The target is a Cthe-2314-like HEPN domain-containing protein from Enterococcaceae.

Target sequence: MFKNSLMYFNEKTKVDEVKLLLQTYDQLDKEKDKNEIYGLEGKLITIMKERIYSRYLRVAKECLKLRNDNFGFMLMSVNCILIELFYQLENGIDKTNDHVSNNKIEDAFKVVIPKLNSDFNKKTGLSFYKDVRCKLIHQAQTNKNVALSNETPTMIYPYKAGGYTVYNPELFFYQIEKIYKELFDEALNQNNKLLKCNIIEKVRNIAFKG

Starting minibinder sequence: GVEDAIRLARRIYLGMESSEEGVRQLAEAAKRYPDNEQFQALAELGYFAMSPENQRLFERFLAQ

Computed backbone of the complex, before any changes:
Amino acid sequence: MFKNSLMYFNEKTKVDEVKLLLQTYDQLDKEKDKNEIYGLEGKLITIMKERIYSRYLRVAKECLKLRNDNFGFMLMSVNCILIELFYQLENGIDKTNDHVSNNKIEDAFKVVIPKLNSDFNKKTGLSFYKDVRCKLIHQAQTNKNVALSNETPTMIYPYKAGGYTVYNPELFFYQIEKIYKELFDEALNQNNKLLKCNIIEKVRNIAFKG
Amino acid sequence: GVEDAIRLARRIYLGMESSEEGVRQLAEAAKRYPDNEQFQALAELGYFAMSPENQRLFERFLAQ
């Protein structure tokens, strides 16, 4: 069956396998098959976790061990991808900007950035979106008077002498890694039913929509 | 029937069934339902979820 599919969902799992698991999940009786549903939810969420860890988190962490100072822009680009994906997972959203509703890319940053540090709020998230994410993704640069450096003592550092705000890609990455660990722990170990449903909906959108 | 075989394959995949008898029953079902695509796909998932020892037992039972 799976021999005809070359598309992988993660390092170990083919897209057709995920589709089969989702088909099976949809066929189970919620009252009669509770234990099987619980087990299958765990499998689907673990498959999503492995996709994110193998493609982004583990790779980025290995790159940090090489201590190549030129990785700051690349790492911050990965951080932006992970922030948007976190928002999508937490809320069961297919894509940002696809809907008439408020599923805009900037909303991901306004919601997720405050989770990274107790000093951050919605305005911090909006500034990050405008000054870092938008410029970085489209122009391979940050906004004027905004810089990236792994050498600052805090995630966002006001460098007053130069009139710059400096963002630390490594410190952002560590906090993003932390919230991803918390997200999947909550889904797998705390039986958060809404979060499970939202993550599985994202798995479904990836498997069937590409 | 095939519905019981599908449930068995699913349970093996989920780690809810790991006994030698469960493995034997899966091998018998694989021979009985060679053309059922859903069952064969789930049985393959179940096989790769098995311990190496249970994979060897499955292969032995399948060959019988």

All structures and binding outcomes here are computed predictions, not measurements.

## Design 1: F48R

When F48R is introduced into the starting binder, predicted binding improves. On binder helix 3, F48 has no lasting contact with the target, whereas R48 forms a salt bridge with target E17, the likely source of the gain. Binder L45 also picks up target L21, while binder Q38 loses its hydrogen bond to target Q27. This design becomes the baseline.

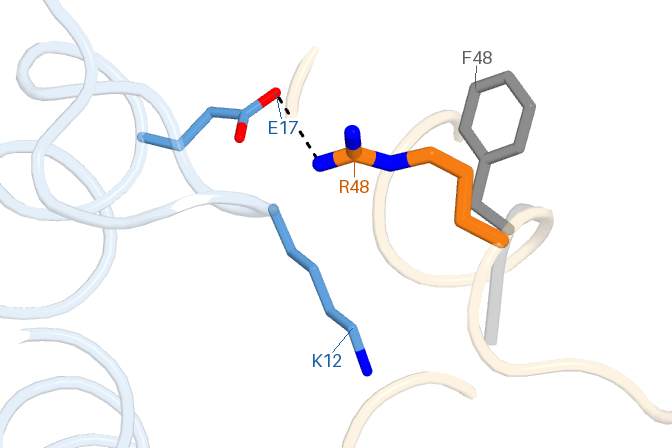
F48R beside target K12 and E17, with the old side chain gray, the new one orange and target residues blue. Only one of the repeated predictions is pictured each time, with dashes for its possible hydrogen bonds; the text counts only contacts that most of the models share.

## Design 2: R11H + A41M

Note on the binder: R11H + A41M is predicted to make it bind worse. On helix 1, R11 only grazes target E36, while H11 packs against it and forms a hydrogen bond. M41 trades alanine's light touch on target L20 for target D16 and E17. Those acids may suit a greasy methionine poorly, but neither swap is isolated. Both are dropped.

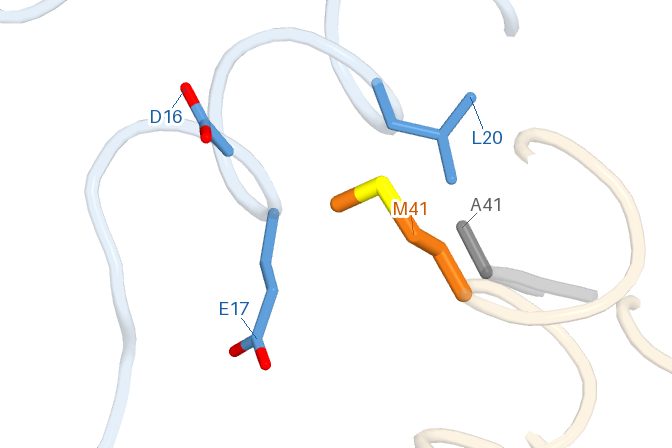
A41M with target D16, E17 and L20.

## Design 3: L14K

With L14K, predicted binding weakens sharply. Binder L14, on helix 1, rests against target E36, G39 and L40, and the variant cannot be placed reliably. Burying a charge in this snug spot is probably costly. L14 stays.

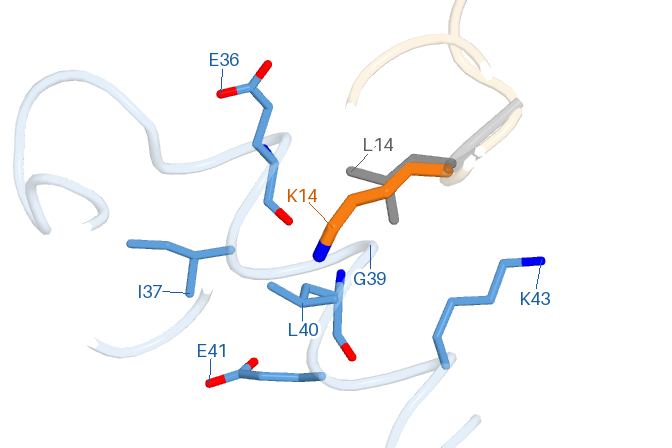
L14K laid onto the earlier design's pose, with target E36, G39, L40 and K43.

## Design 4: Y13L

Y13L vs. the baseline: weaker predicted binding. Y13 reaches from binder helix 1 to target L21 and K43, but leucine keeps only L21. The longer aromatic side chain seems to span this patch better, and Y13 is retained.

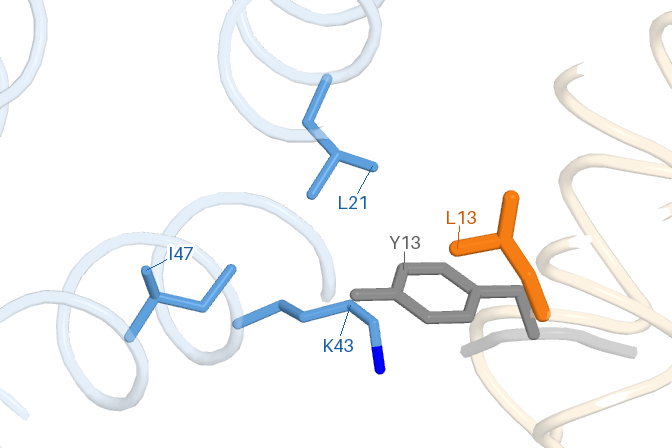
Y13L with target L21, K43 and I47.

## Design 5: L42T

L42T renders the binder more potent in predicted binding. On helix 3, L42 packs against target L20, which the smaller, polar threonine hardly reaches. The contacts do not explain the gain. T42 joins the baseline.

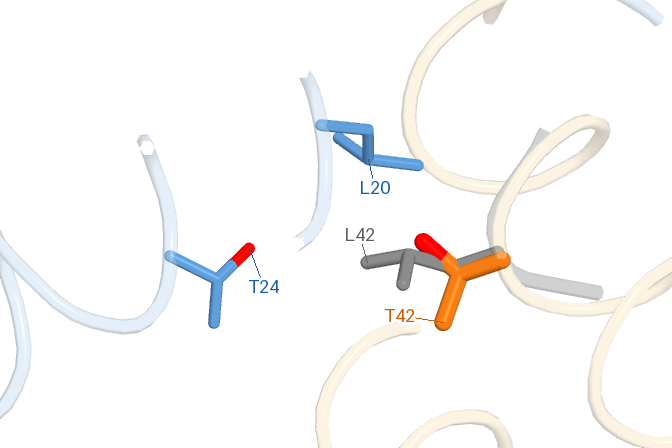
L42T with target L20 and T24.

## Design 6: Y13W + L14W

When Y13W + L14W enters the baseline, modelled binding falls steeply. Binder Y13 packs against target L21 and K43, with a backbone hydrogen bond to the latter, and binder L14 meets target E36, G39 and L40. The variant has no dependable binding geometry. Adjacent tryptophans may be too bulky, though either could be responsible. Neither is kept.

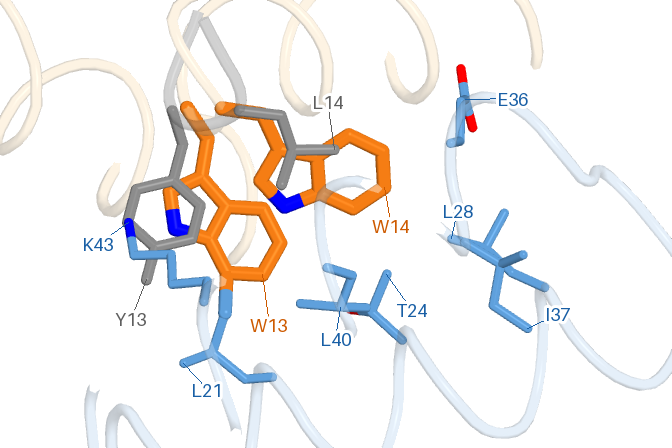
Y13W + L14W with target residues including L21, E36, L40 and K43.

## Design 7: R10V

Note on the binder: R10V is predicted to make it bind better. On helix 1, R10 touches target T24 and forms a salt bridge with target E36; V10 instead packs against target E36 and L40. Binder R7 gains packing with target D33 and E36 and a salt bridge to D33, while binder R48 loses a hydrogen bond to the backbone of target K12. Compact nonpolar packing and a better seated R7 plausibly outweigh the losses. V10 is carried forward.

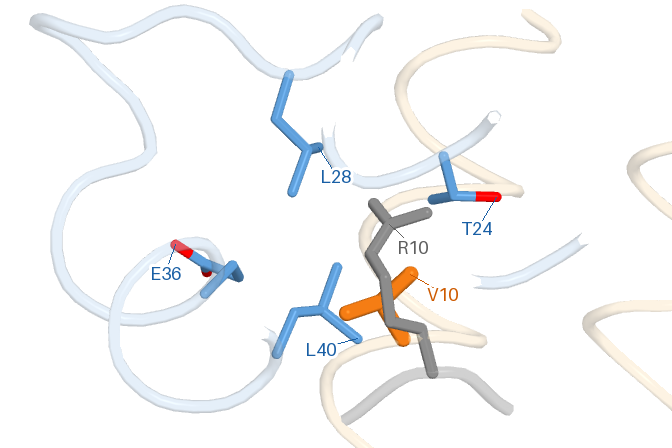
R10V with target T24, L28, E36 and L40.

## Design 8: Q38H

With Q38H, predicted binding improves. On binder helix 3, both side chains lie against target Q23 and hydrogen-bond to target T24 and Q27. Histidine also packs against T24, so its ring appears to add surface without sacrificing polar bonds. H38 enters the baseline.

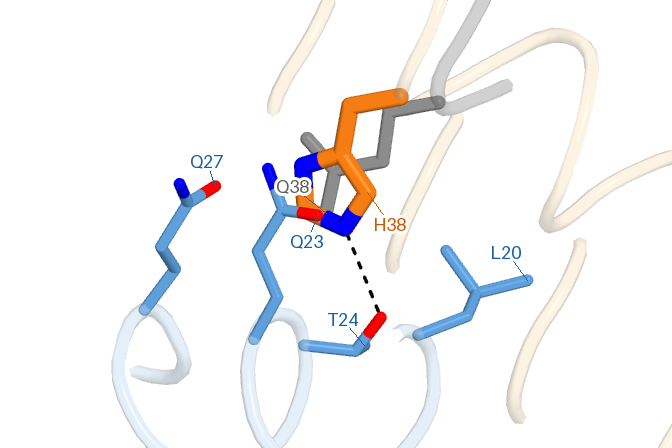
Q38H with target L20, Q23, T24 and Q27.

## Design 9: H38K

H38K vs. the baseline: weaker computed binding. Lysine gives up histidine's packing and hydrogen bonds around target Q23, T24 and Q27, and only brushes Q27. Binder M16 loses target E36, although binder Y13 gains a hydrogen bond to target E17. A flexible, charged side chain seems a poor match for the neutral polar patch. H38 stays.

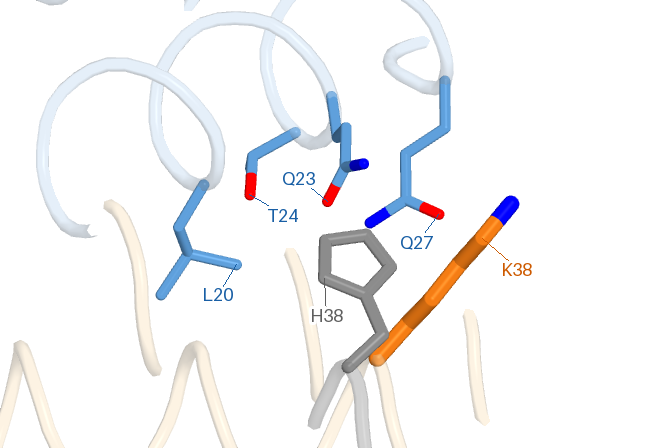
H38K with target L20, Q23, T24 and Q27.

## Design 10: L14F

L14F renders the binder far less potent in predicted binding. Leucine fits against target E36, G39, L40 and K43, while the phenylalanine variant finds no convincing placement. Both are hydrophobic, which suggests that shape matters here too. The baseline keeps L14.

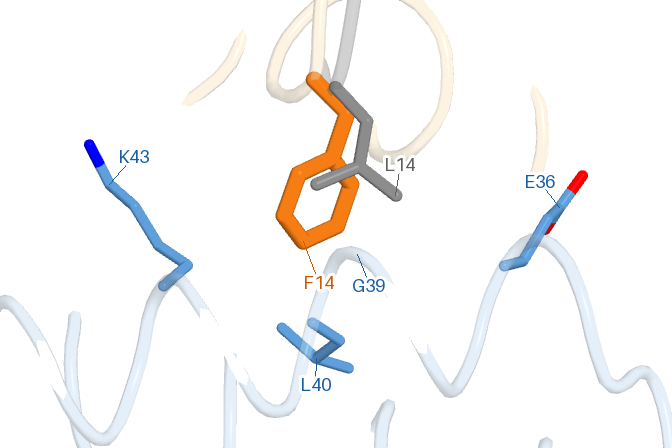
L14F with target E36, G39, L40 and K43.

## Design 11: R7N

When R7N is introduced, predicted binding is greatly weakened. Although close to the like charge of target K32, R7 on binder helix 1 packs against target D33 and E36 and forms a salt bridge with D33. Asparagine keeps the E36 contact but offers D33 only a hydrogen bond. Binder Y13 also loses target L40, and binder L14 loses target E36. Arginine's charge and reach may help seat the helix, and it is retained.

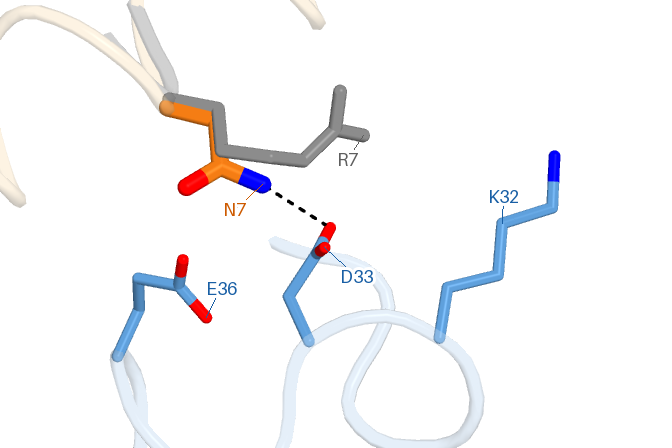
R7N with target K32, D33 and E36.

## Design 12: H38Q + A41Y

Note on the binder: H38Q + A41Y is expected to make it bind much worse. Q38 keeps the hydrogen bonds but shifts its packing from target Q23 and T24 to L20 and Q23. Binder A41 contacts only target L20, while Y41 also reaches target F2, D16 and E17. Undoing design 8 presumably explains part of the loss, and tyrosine crowding the acids may explain the rest. Both swaps are dropped.

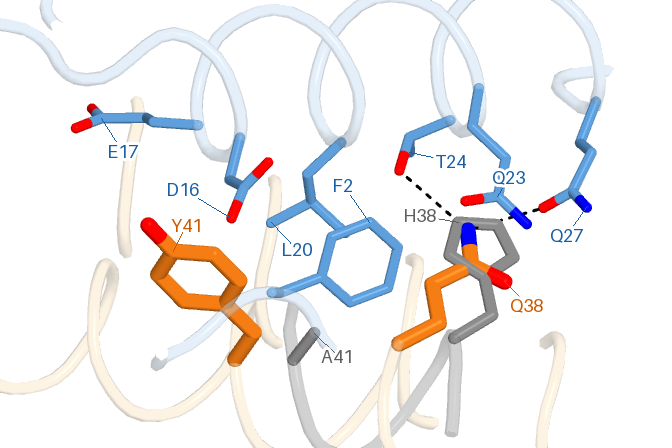
H38Q + A41Y with target F2, D16, E17, L20, Q23, T24 and Q27.

## Design 13: M16G + H38K

With M16G + H38K, modelled binding weakens severely. M16, in a binder loop, lies against target N35 and E36, while glycine makes no persistent contact. K38 retains only packing against target Q27. Binder L14 loses target E36, and binder Y13 gains a hydrogen bond to target E17. H38K alone costs less, so M16G probably adds to the damage, through lost packing or a looser loop. The baseline stands.

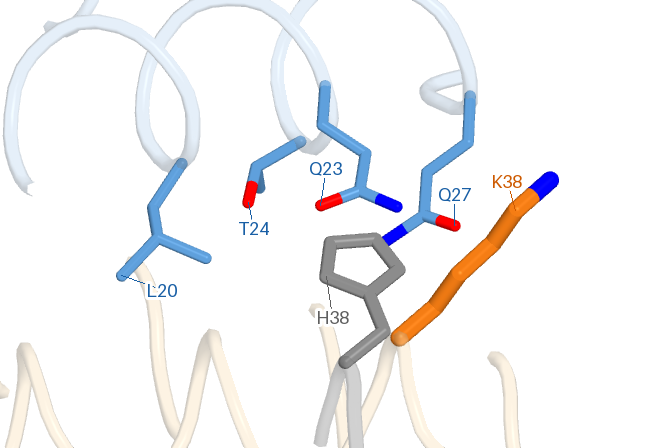
H38K with target L20, Q23, T24 and Q27.

## Design 14: A41G + T42L

A41G + T42L vs. the baseline: stronger predicted binding. Glycine largely gives up alanine's contact with target L20, while L42 packs against target L20 and T24, which threonine only skims. Binder H38 gains target L20, and binder L45 gains target L21. Since leucine trails threonine in design 5, glycine may give helix 3 room to settle with leucine present, but A41G is not tested alone. Both swaps are kept.

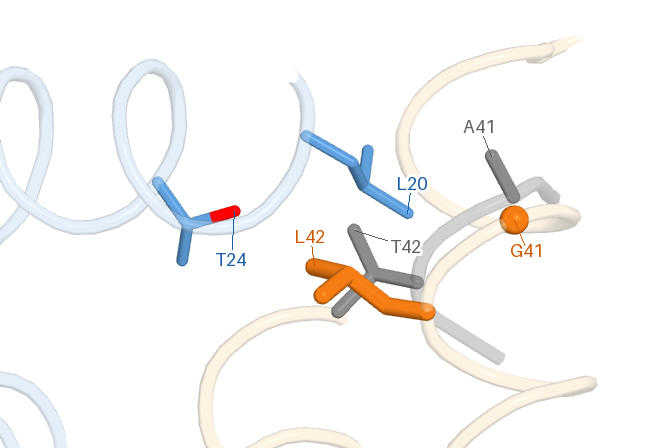
A41G + T42L with target L20 and T24.

## Design 15: Y13R

Y13R renders the binder much less potent in computed binding. Tyrosine covers target L21, L40 and K43, and the arginine variant yields no trustworthy arrangement. A positive charge likely sits badly among leucines and a lysine. Y13 stays.

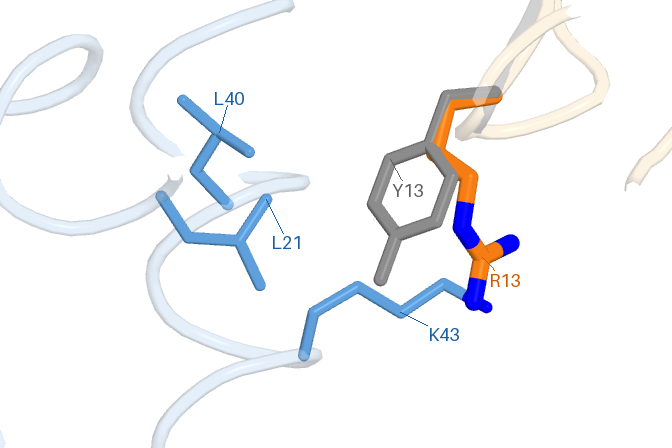
Y13R laid onto the earlier design's pose, with target L21, L40 and K43.

## Design 16: R11K

When R11K is introduced, predicted binding is essentially unchanged. Both side chains pack against target E36 and form a salt bridge with it, so either positive residue appears adequate, although binder R7 loses its packing there. The baseline keeps R11.

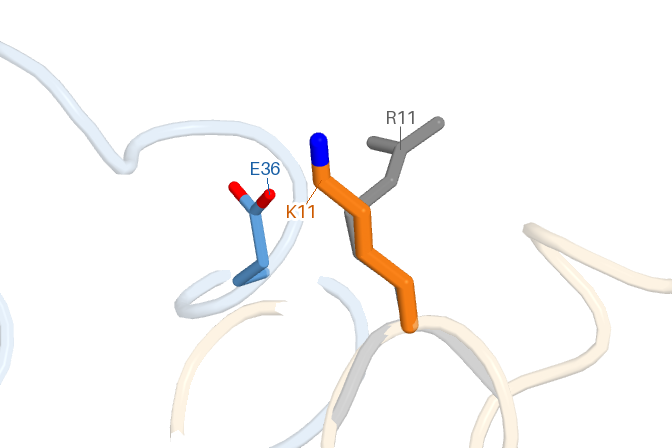
R11K with target E36.

## The resulting binder

The best design is design 14, which carries R10V + Q38H + A41G + F48R, with position 42 back at its original leucine. It is predicted to bind far better than the start, and its interface is modelled with confidence.

Final sequence: GVEDAIRLAVRIYLGMESSEEGVRQLAEAAKRYPDNEHFQGLAELGYRAMSPENQRLFERFLAQ

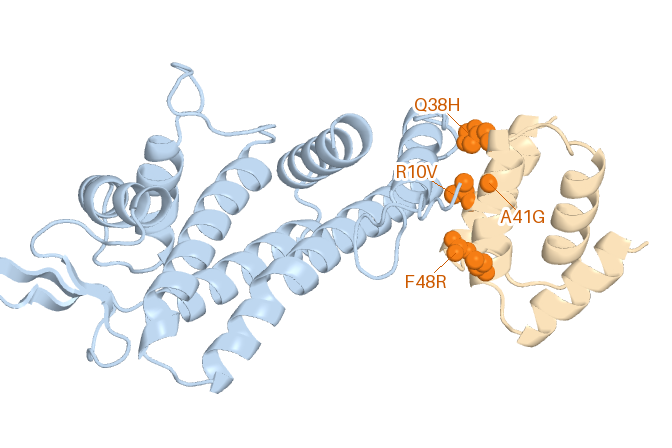
The whole final complex, with the target pale blue, the binder pale orange and side chains that differ from the start as orange spheres.

## What this target wants

On binder helix 1, the predictions favor a closely fitted nonpolar center: a compact V10 against target E36 and L40, Y13 across target L21, L40 and K43, and L14 over target G39 and L40. Positive side chains flank it, with R7 pairing with target D33 and arginine or lysine at 11 with target E36. In the loop, M16 against target N35 appears worth keeping.

On helix 3, they favor H38 for packing and hydrogen bonds around target Q23, T24 and Q27, and R48 for pairing with target E17. Binder L42 and L45 cover the area around target L20, though position 42 may depend on its neighbor: threonine beats leucine beside A41, and G41 with L42 does better still.

The predictions disfavor lysine or phenylalanine at binder position 14, leucine or arginine at 13, tryptophans at both, asparagine at 7 and lysine at 38. Bulk at 41 also looks unfavorable despite the added contacts, although that evidence comes only from paired swaps.